Student: The target is a tail assembly chaperone from unclassified Caudoviricetes, possibly just one domain of it: MSATETTEVQAQAPEILSREDALAKIFSAKPEHQDTVLFGVAVQLRNPTLEEVLDAQAQEDKKRAAVDMLIRYVFLPNGEKLFGEEHVESLLGLPFGKDLQDIQKAIMKLSGIEVKGDDKSQAEADPA

The starting minibinder is: SEEEEDSMALFLLFQFFTFARAGSPAADEAYREALSEMRRYRSPEVRSYARLLERLYREYRRRR

Predicted starting complex, target first:
Amino acid sequence: MSATETTEVQAQAPEILSREDALAKIFSAKPEHQDTVLFGVAVQLRNPTLEEVLDAQAQEDKKRAAVDMLIRYVFLPNGEKLFGEEHVESLLGLPFGKDLQDIQKAIMKLSGIEVKGDDKSQAEADPA
Amino acid sequence: SEEEEDSMALFLLFQFFTFARAGSPAADEAYREALSEMRRYRSPEVRSYARLLERLYREYRRRR
């Protein structure tokens, strides 16, 4: 019995795949995601595709860039995009408050950036 | 108010992040504008945002 040879298989380095299997695994990769709430609605955040990041490189208009981030990152829990190009004006009209702050922090966290603004000591010391 | 300063500072940080993530040259201007505005604020939380902004900008510049 080769049990010792397969002990800790889950801890070993990634397996070496054939070219075909490696390509299939890489191209089927799913983005990391995070469940959250936006204005009381359950949503899912997902990292954008490489194409979406490259498309964003030419955008210099601050209003459009911010809206585009919402369009690109926010999905229904079933994986369908929640927002599209037809929603740009409505998105610009959203109330500027905690719901938008929370989604902005969550988007940055999905990108590996922890924003300290959730420190509870701020709330206890000055609840205003 | 401090709450208004915190909200605006987070928004400015997010604007920088938006451009920096995309690799847009607009990230430099967004950084300068964000830092300049945050320096005018009195809220203690904004200092934390400014430190994060500066760290992200150094990382952004290193990658260029």

Tutor: All structures and binding effects here are computed rather than measured, so they may be mistaken.

Student: The binder's F14 rests against the target's M69, Q104, I107 and M108. Which way does F14S shift affinity?

Tutor: Sharply downward, by prediction. No reliable binding pose emerges. Serine is small and polar, so it probably leaves bare a largely hydrophobic patch that the ring covers.

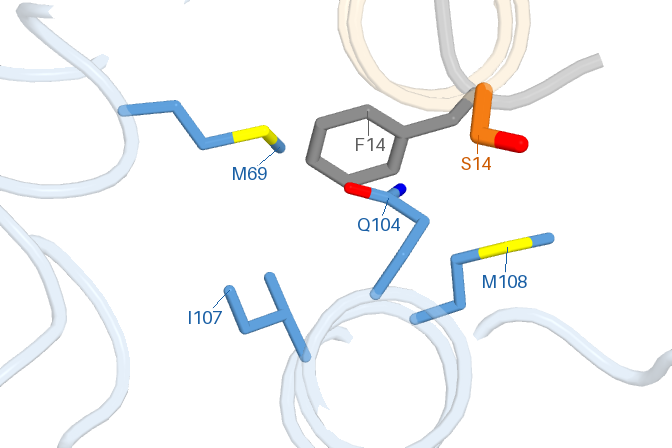
F14S beside target M69, Q104, I107 and M108, with the old side chain gray, the new one orange and target residues blue. In every panel, a dashed line is a polar contact in that particular model; the text counts only contacts that most of the models share.

Student: The binder's L13 touches target M108. Tell me whether L13Q affects binding.

Tutor: It seems to: predicted binding weakens greatly, and the binder's placement becomes uncertain. A polar amide is likely a poor substitute for leucine beside a greasy methionine.

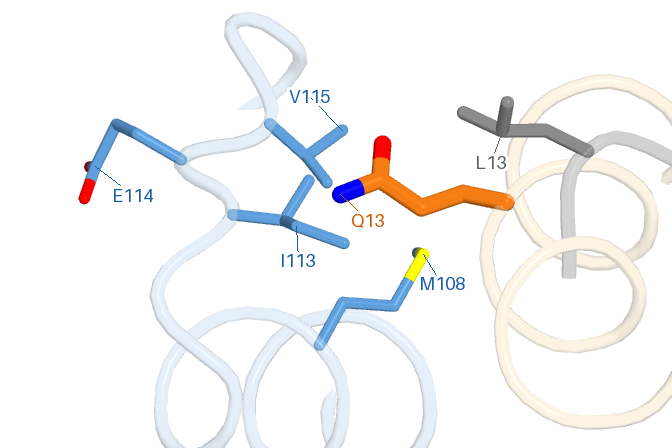
L13Q laid onto the earlier design's pose, near target M108, I113, E114 and V115.

Student: The binder's F11 lies against target F96. Does F11N give better affinity than the running best has?

Tutor: No, much poorer predicted affinity, with no convincing arrangement of the complex. Asparagine presumably cannot replace the broad contact between two aromatic rings.

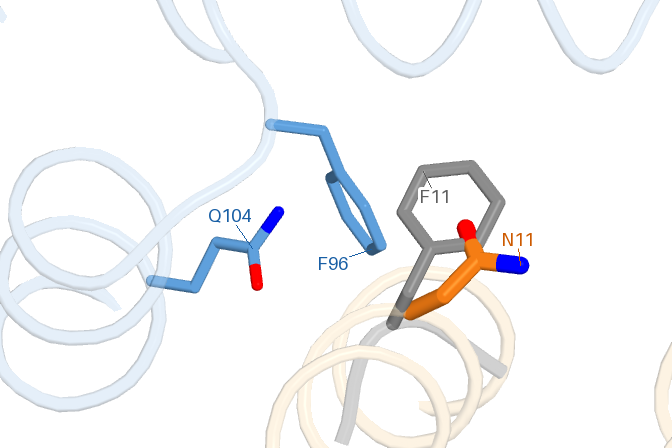
F11N overlaid on the earlier design's pose, with target F96 and Q104.

Student: The binder's L10 contacts target Q101 and K105. Where does L10F stand relative to the running best?

Tutor: Ahead in predicted binding, so it becomes the running best. F10 keeps both contacts and also reaches target Q104, M108 and V115, suggesting that the ring fills space leucine leaves open. Elsewhere, binder R21 gains a hydrogen bond to target N47.

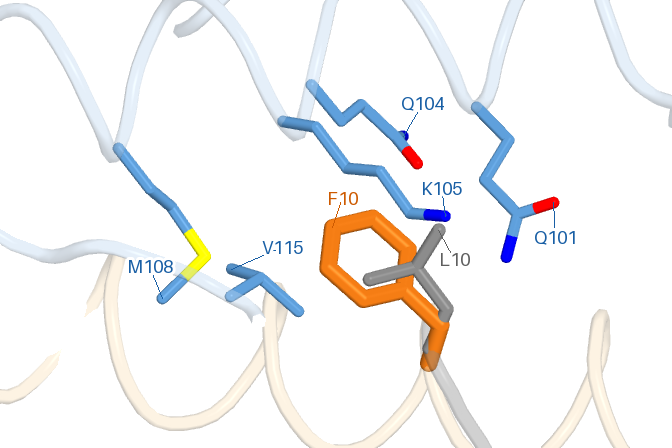
L10F among target Q101, Q104, K105, M108 and V115.

Student: In the binder's third helix, Y49 leans on target V115. Predict the direction in which Y49L shifts affinity.

Tutor: Downward; affinity likely drops a long way. Leucine only grazes V115. Being hydrophobic is apparently insufficient here without tyrosine's reach or flat shape.

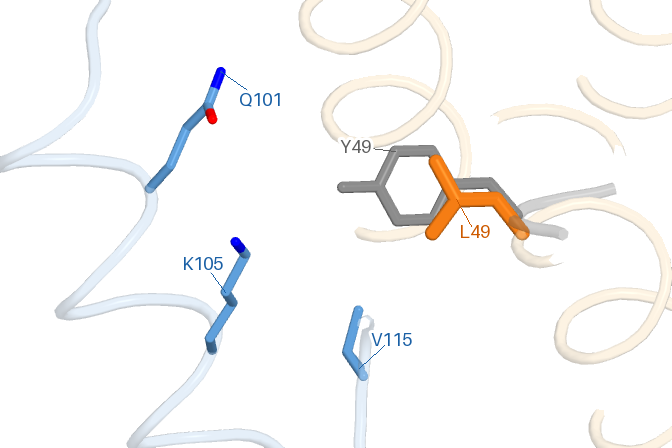
Y49L with target Q101, K105 and V115.

Student: Binder Y49 meets target V115, and binder L56 meets target I113. Does Y49E+L56M affect binding?

Tutor: It seems to: modelled binding is much weaker. M56 touches target M108 as well as I113, but E49 holds no lasting contact, and binder Q15 loses target K62. Losing the tyrosine is a plausible cause, given Y49L, although this pair cannot separate the edits.

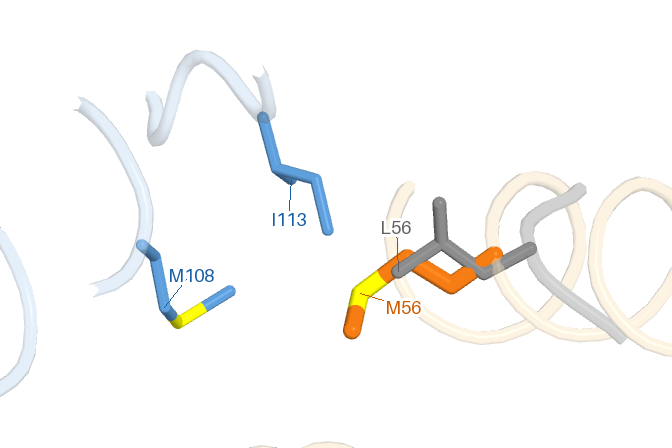
The L56M edit with target M108 and I113.

Student: S24, in the loop after the binder's first helix, sits against target Q57. Does S24N improve on the running best's affinity?

Tutor: No, expected affinity is far poorer. The complex has no dependable pose, so there are no contacts to explain why such a modest edit costs so much in this design.

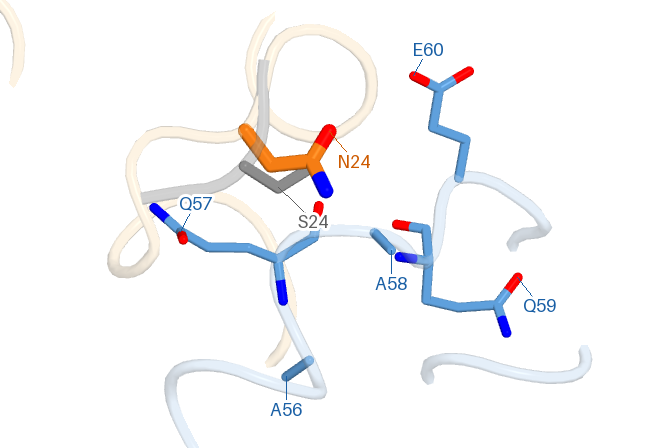
S24N laid onto the earlier design's pose, beside target A56 through E60.

Student: Binder S7 contacts target F96, while G23 in the binder's loop brushes target Q57. Where does S7V+G23H stand?

Tutor: Far behind the running best in the prediction, with its placement unresolved. The loop may need glycine's flexibility, or branched valine may fit the first helix poorly. Either edit could be responsible.

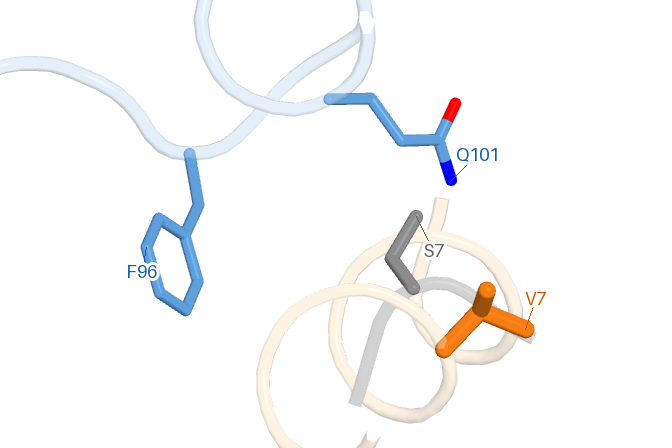
The S7V edit with target F96 and Q101.

Student: Binder Y49 covers target V115, whereas binder R51 has no stable partner on the target. Which way does Y49N+R51H move affinity?

Tutor: Downward; affinity likely falls steeply. N49 only skims target V115 and K116, and H51 finds no regular partner either. That fits a need for a large ring at 49, though R51H could contribute.

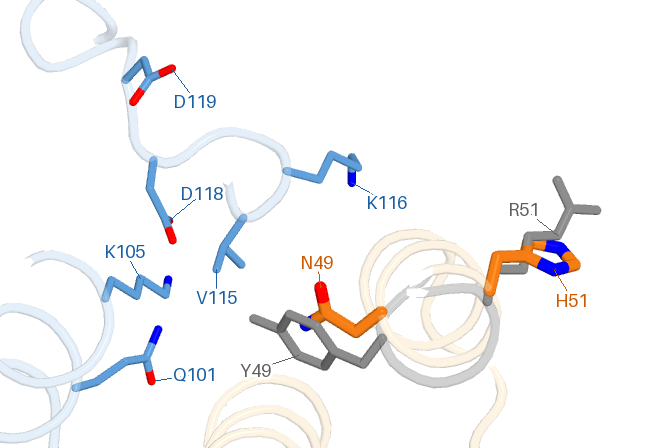
Y49N+R51H with target Q101, K105, V115, K116, D118 and D119.

Student: A22 ends the binder's first helix, touching target A56 and Q57, with a backbone hydrogen bond to Q57. Tell me whether A22F affects binding.

Tutor: It seems to: computed binding weakens severely, and no trustworthy pose appears. This design may have trouble accommodating the added bulk, but there are no contacts to confirm that.

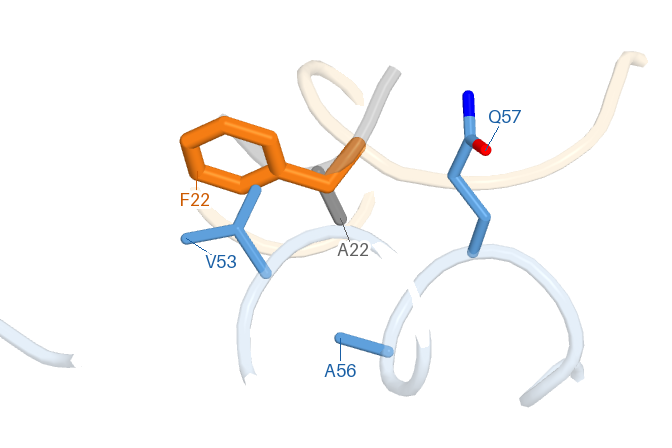
A22F overlaid on the earlier design's pose, near target V53, A56 and Q57.

Student: The binder's Q15 lies along target K62. Does Q15S give better affinity?

Tutor: No, far poorer predicted affinity, and the docking is uncertain. Serine is shorter and less favorable in a helix, so the cost could come from lost reach or a less stable first helix.

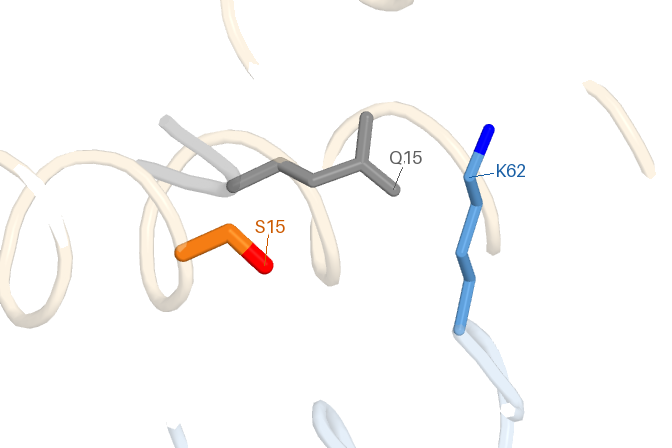
Q15S beside target K62.

Student: Back at binder S24, which touches target Q57, where does S24A stand?

Tutor: About level in predicted binding, so the running best still carries only L10F. Alanine keeps the Q57 contact, while binder L52 loses its contact with target V115. The serine hydroxyl appears dispensable.

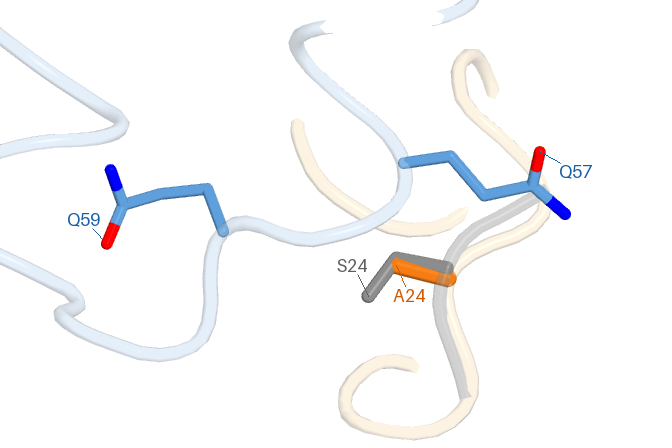
S24A with target Q57 and Q59.

Student: Binder R21 hydrogen-bonds to target N47 and Y73 and rests on S111. Binder S48 just reaches target K116. Predict the direction for R21W+S48H.

Tutor: Downward; affinity likely drops heavily, and the complex has no well-defined arrangement. Tryptophan lacks arginine's flexible reach and multiple hydrogen bond donors, which may matter, but its effect cannot be separated from that of S48H.

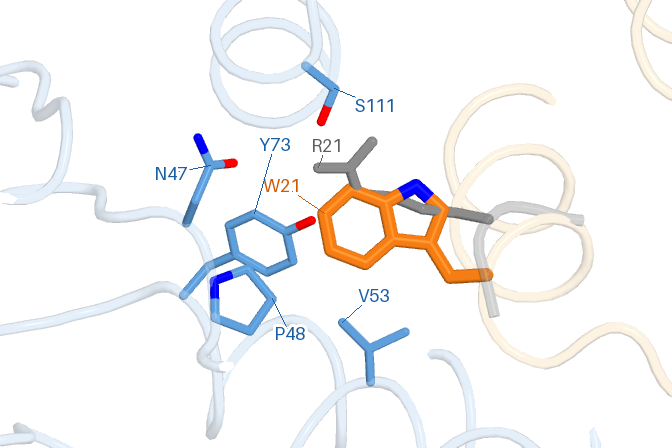
The R21W edit laid onto the earlier design's pose, with target N47, P48, V53, Y73 and S111.

Student: E33, in the binder's second helix, forms a salt bridge with target K62, and binder L56 touches target I113. Does E33M+L56M affect binding?

Tutor: It seems to: predicted binding weakens. Uncharged M33 hardly meets K62, while M56 contacts target M108 and I113. The extra packing may fail to repay the lost charge pair, though neither edit is seen alone.

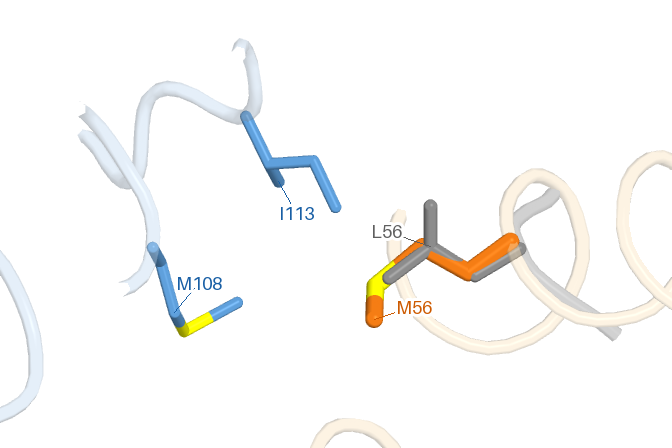
The L56M edit beside target M108 and I113.

Student: Binder A22 sits against target A56 and Q57, and binder A26 against target E60. Does A22F+A26K give better affinity than the running best has?

Tutor: Yes, better predicted affinity, and both edits join L10F in the running best. F22 nestles against target P48, V53, A56 and M69, keeping the backbone hydrogen bond to Q57. K26 lies against target E60, with a complementary charge but no evident salt bridge. Since A22F alone fares badly, lysine may help the ring settle into that hydrophobic site. What A26K does alone is unknown.

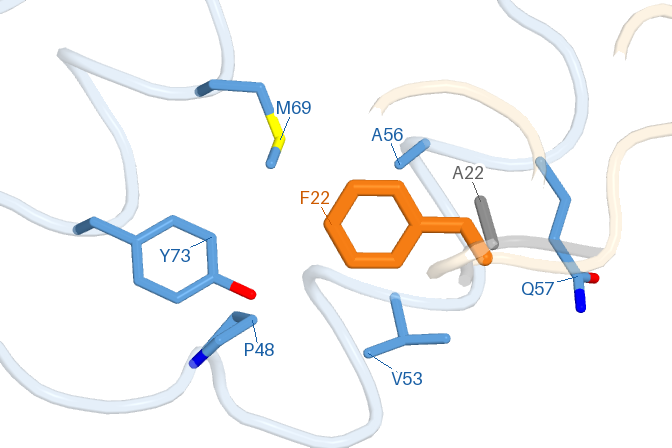
The A22F edit among target P48, V53, A56, Q57, M69 and Y73.

Student: The binder's L56 still contacts target I113. Where does L56P stand against the new running best?

Tutor: Far behind in modelled binding, without a credible pose. Proline lacks the backbone NH that a helix uses for hydrogen bonding, so it probably distorts the third helix besides removing leucine's contact.

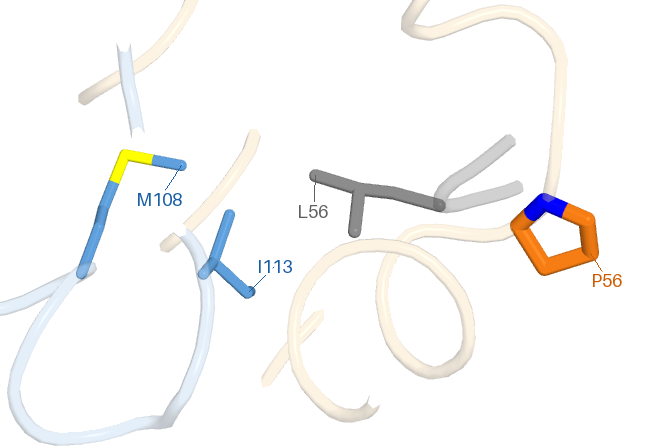
L56P overlaid on the earlier design's pose, with target M108 and I113.

Student: Binder F10 touches target Q101, Q104, K105, M108 and V115, while binder F22 touches target P48, V53, A56 and M69. Which way does F10Y+F22A shift affinity?

Tutor: Downward; affinity likely drops greatly. Y10 loses V115, and A22 reaches only target A56 and Q57. Binder M8 picks up target F96, but binder S7 loses a backbone hydrogen bond to target Q101. Both the vacated hydrophobic site and the added hydroxyl could be costly.

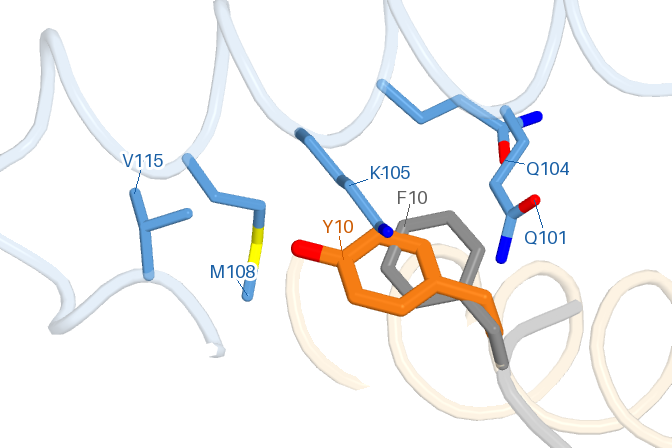
The F10Y edit with target Q101, Q104, K105, M108 and V115.

Student: E45, in the binder's third helix, has only a glancing contact with target G117. Tell me whether E45M affects binding.

Tutor: It seems to: expected binding weakens, even though M45 now lies against target D119. A nonpolar side chain probably gains little beside aspartate, but the contacts leave the loss unexplained.

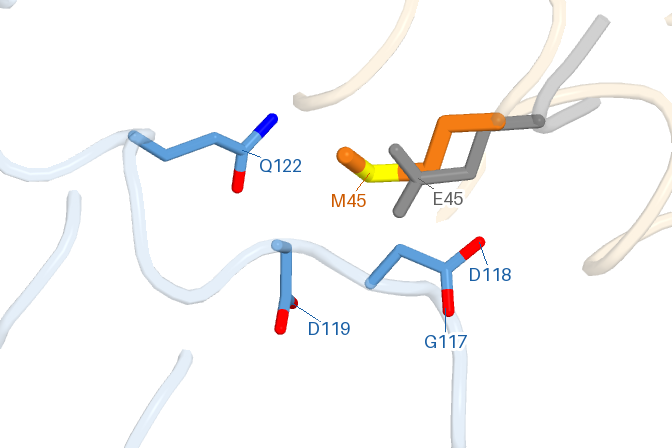
E45M near target G117, D118, D119 and Q122.

Student: Binder S24 now only brushes target Q57 and Q59. With F22 and K26 present, does S24N give better affinity?

Tutor: Yes, better predicted affinity, and the edit is kept. N24 rests on target Q57 and hydrogen-bonds to the backbone of A56, Q57 and Q59, although binder Q15 loses target K62. The same edit does very poorly without A22F+A26K, so that pair probably positions the loop where the amide can find its partners.

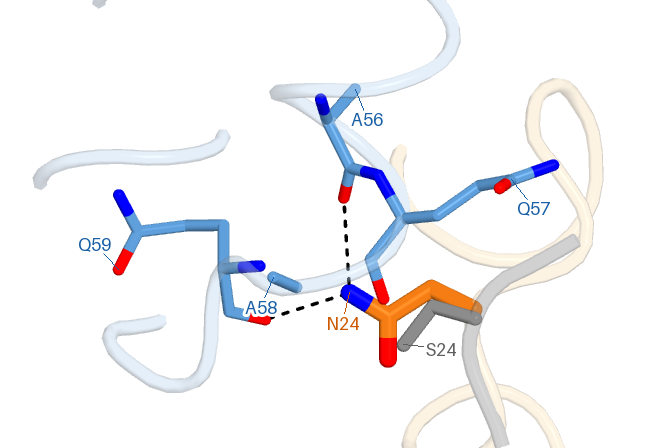
S24N with target A56, Q57, A58 and Q59.

Student: Which design is best overall?

Tutor: The one carrying L10F+A22F+S24N+A26K. It is predicted to bind far better than the start, with a confidently modelled interface. Its sequence is: SEEEEDSMAFFLLFQFFTFARFGNPKADEAYREALSEMRRYRSPEVRSYARLLERLYREYRRRR

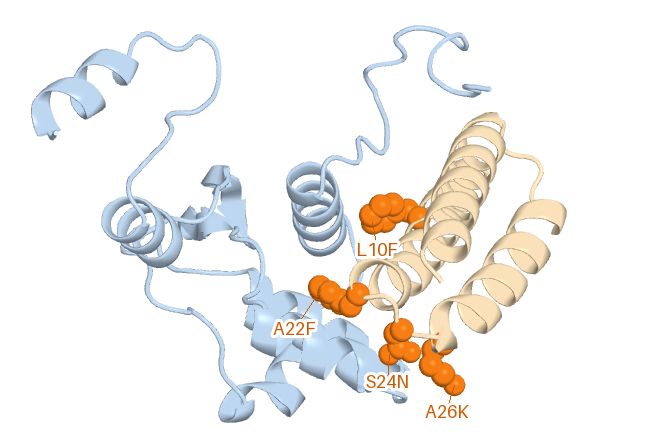
The final complex, with the target pale blue, the binder pale orange and side chains that differ from the start as orange spheres.

Student: What does this target want from a binder?

Tutor: The predictions favor a first helix rich in large hydrophobic side chains. Binder F10, L13, F14 and F17 gather around target M108, binder F11 meets target F96, and binder T18 and F19 cover target A65. From the third helix, Y49, L52 and L56 cover the target's I113 and V115 patch.

Around that core, they favor matched polar groups: binder R21 hydrogen-bonding to target N47, Y73 and S111, and acidic E33 paired with target K62. Near the loop, they favor a combination: a ring at binder 22 against target P48, V53 and M69, lysine at 26 beside target E60, and asparagine at 24 bonding to the target's backbone.

They disfavor small or polar replacements at binder 11, 13 and 14, serine at 15, methionine at 45, loss of the ring at 49 and proline at 56. They also disfavor F22 without K26, and N24 without that pair, so an edit that fares badly once can be worth revisiting after its neighbors change.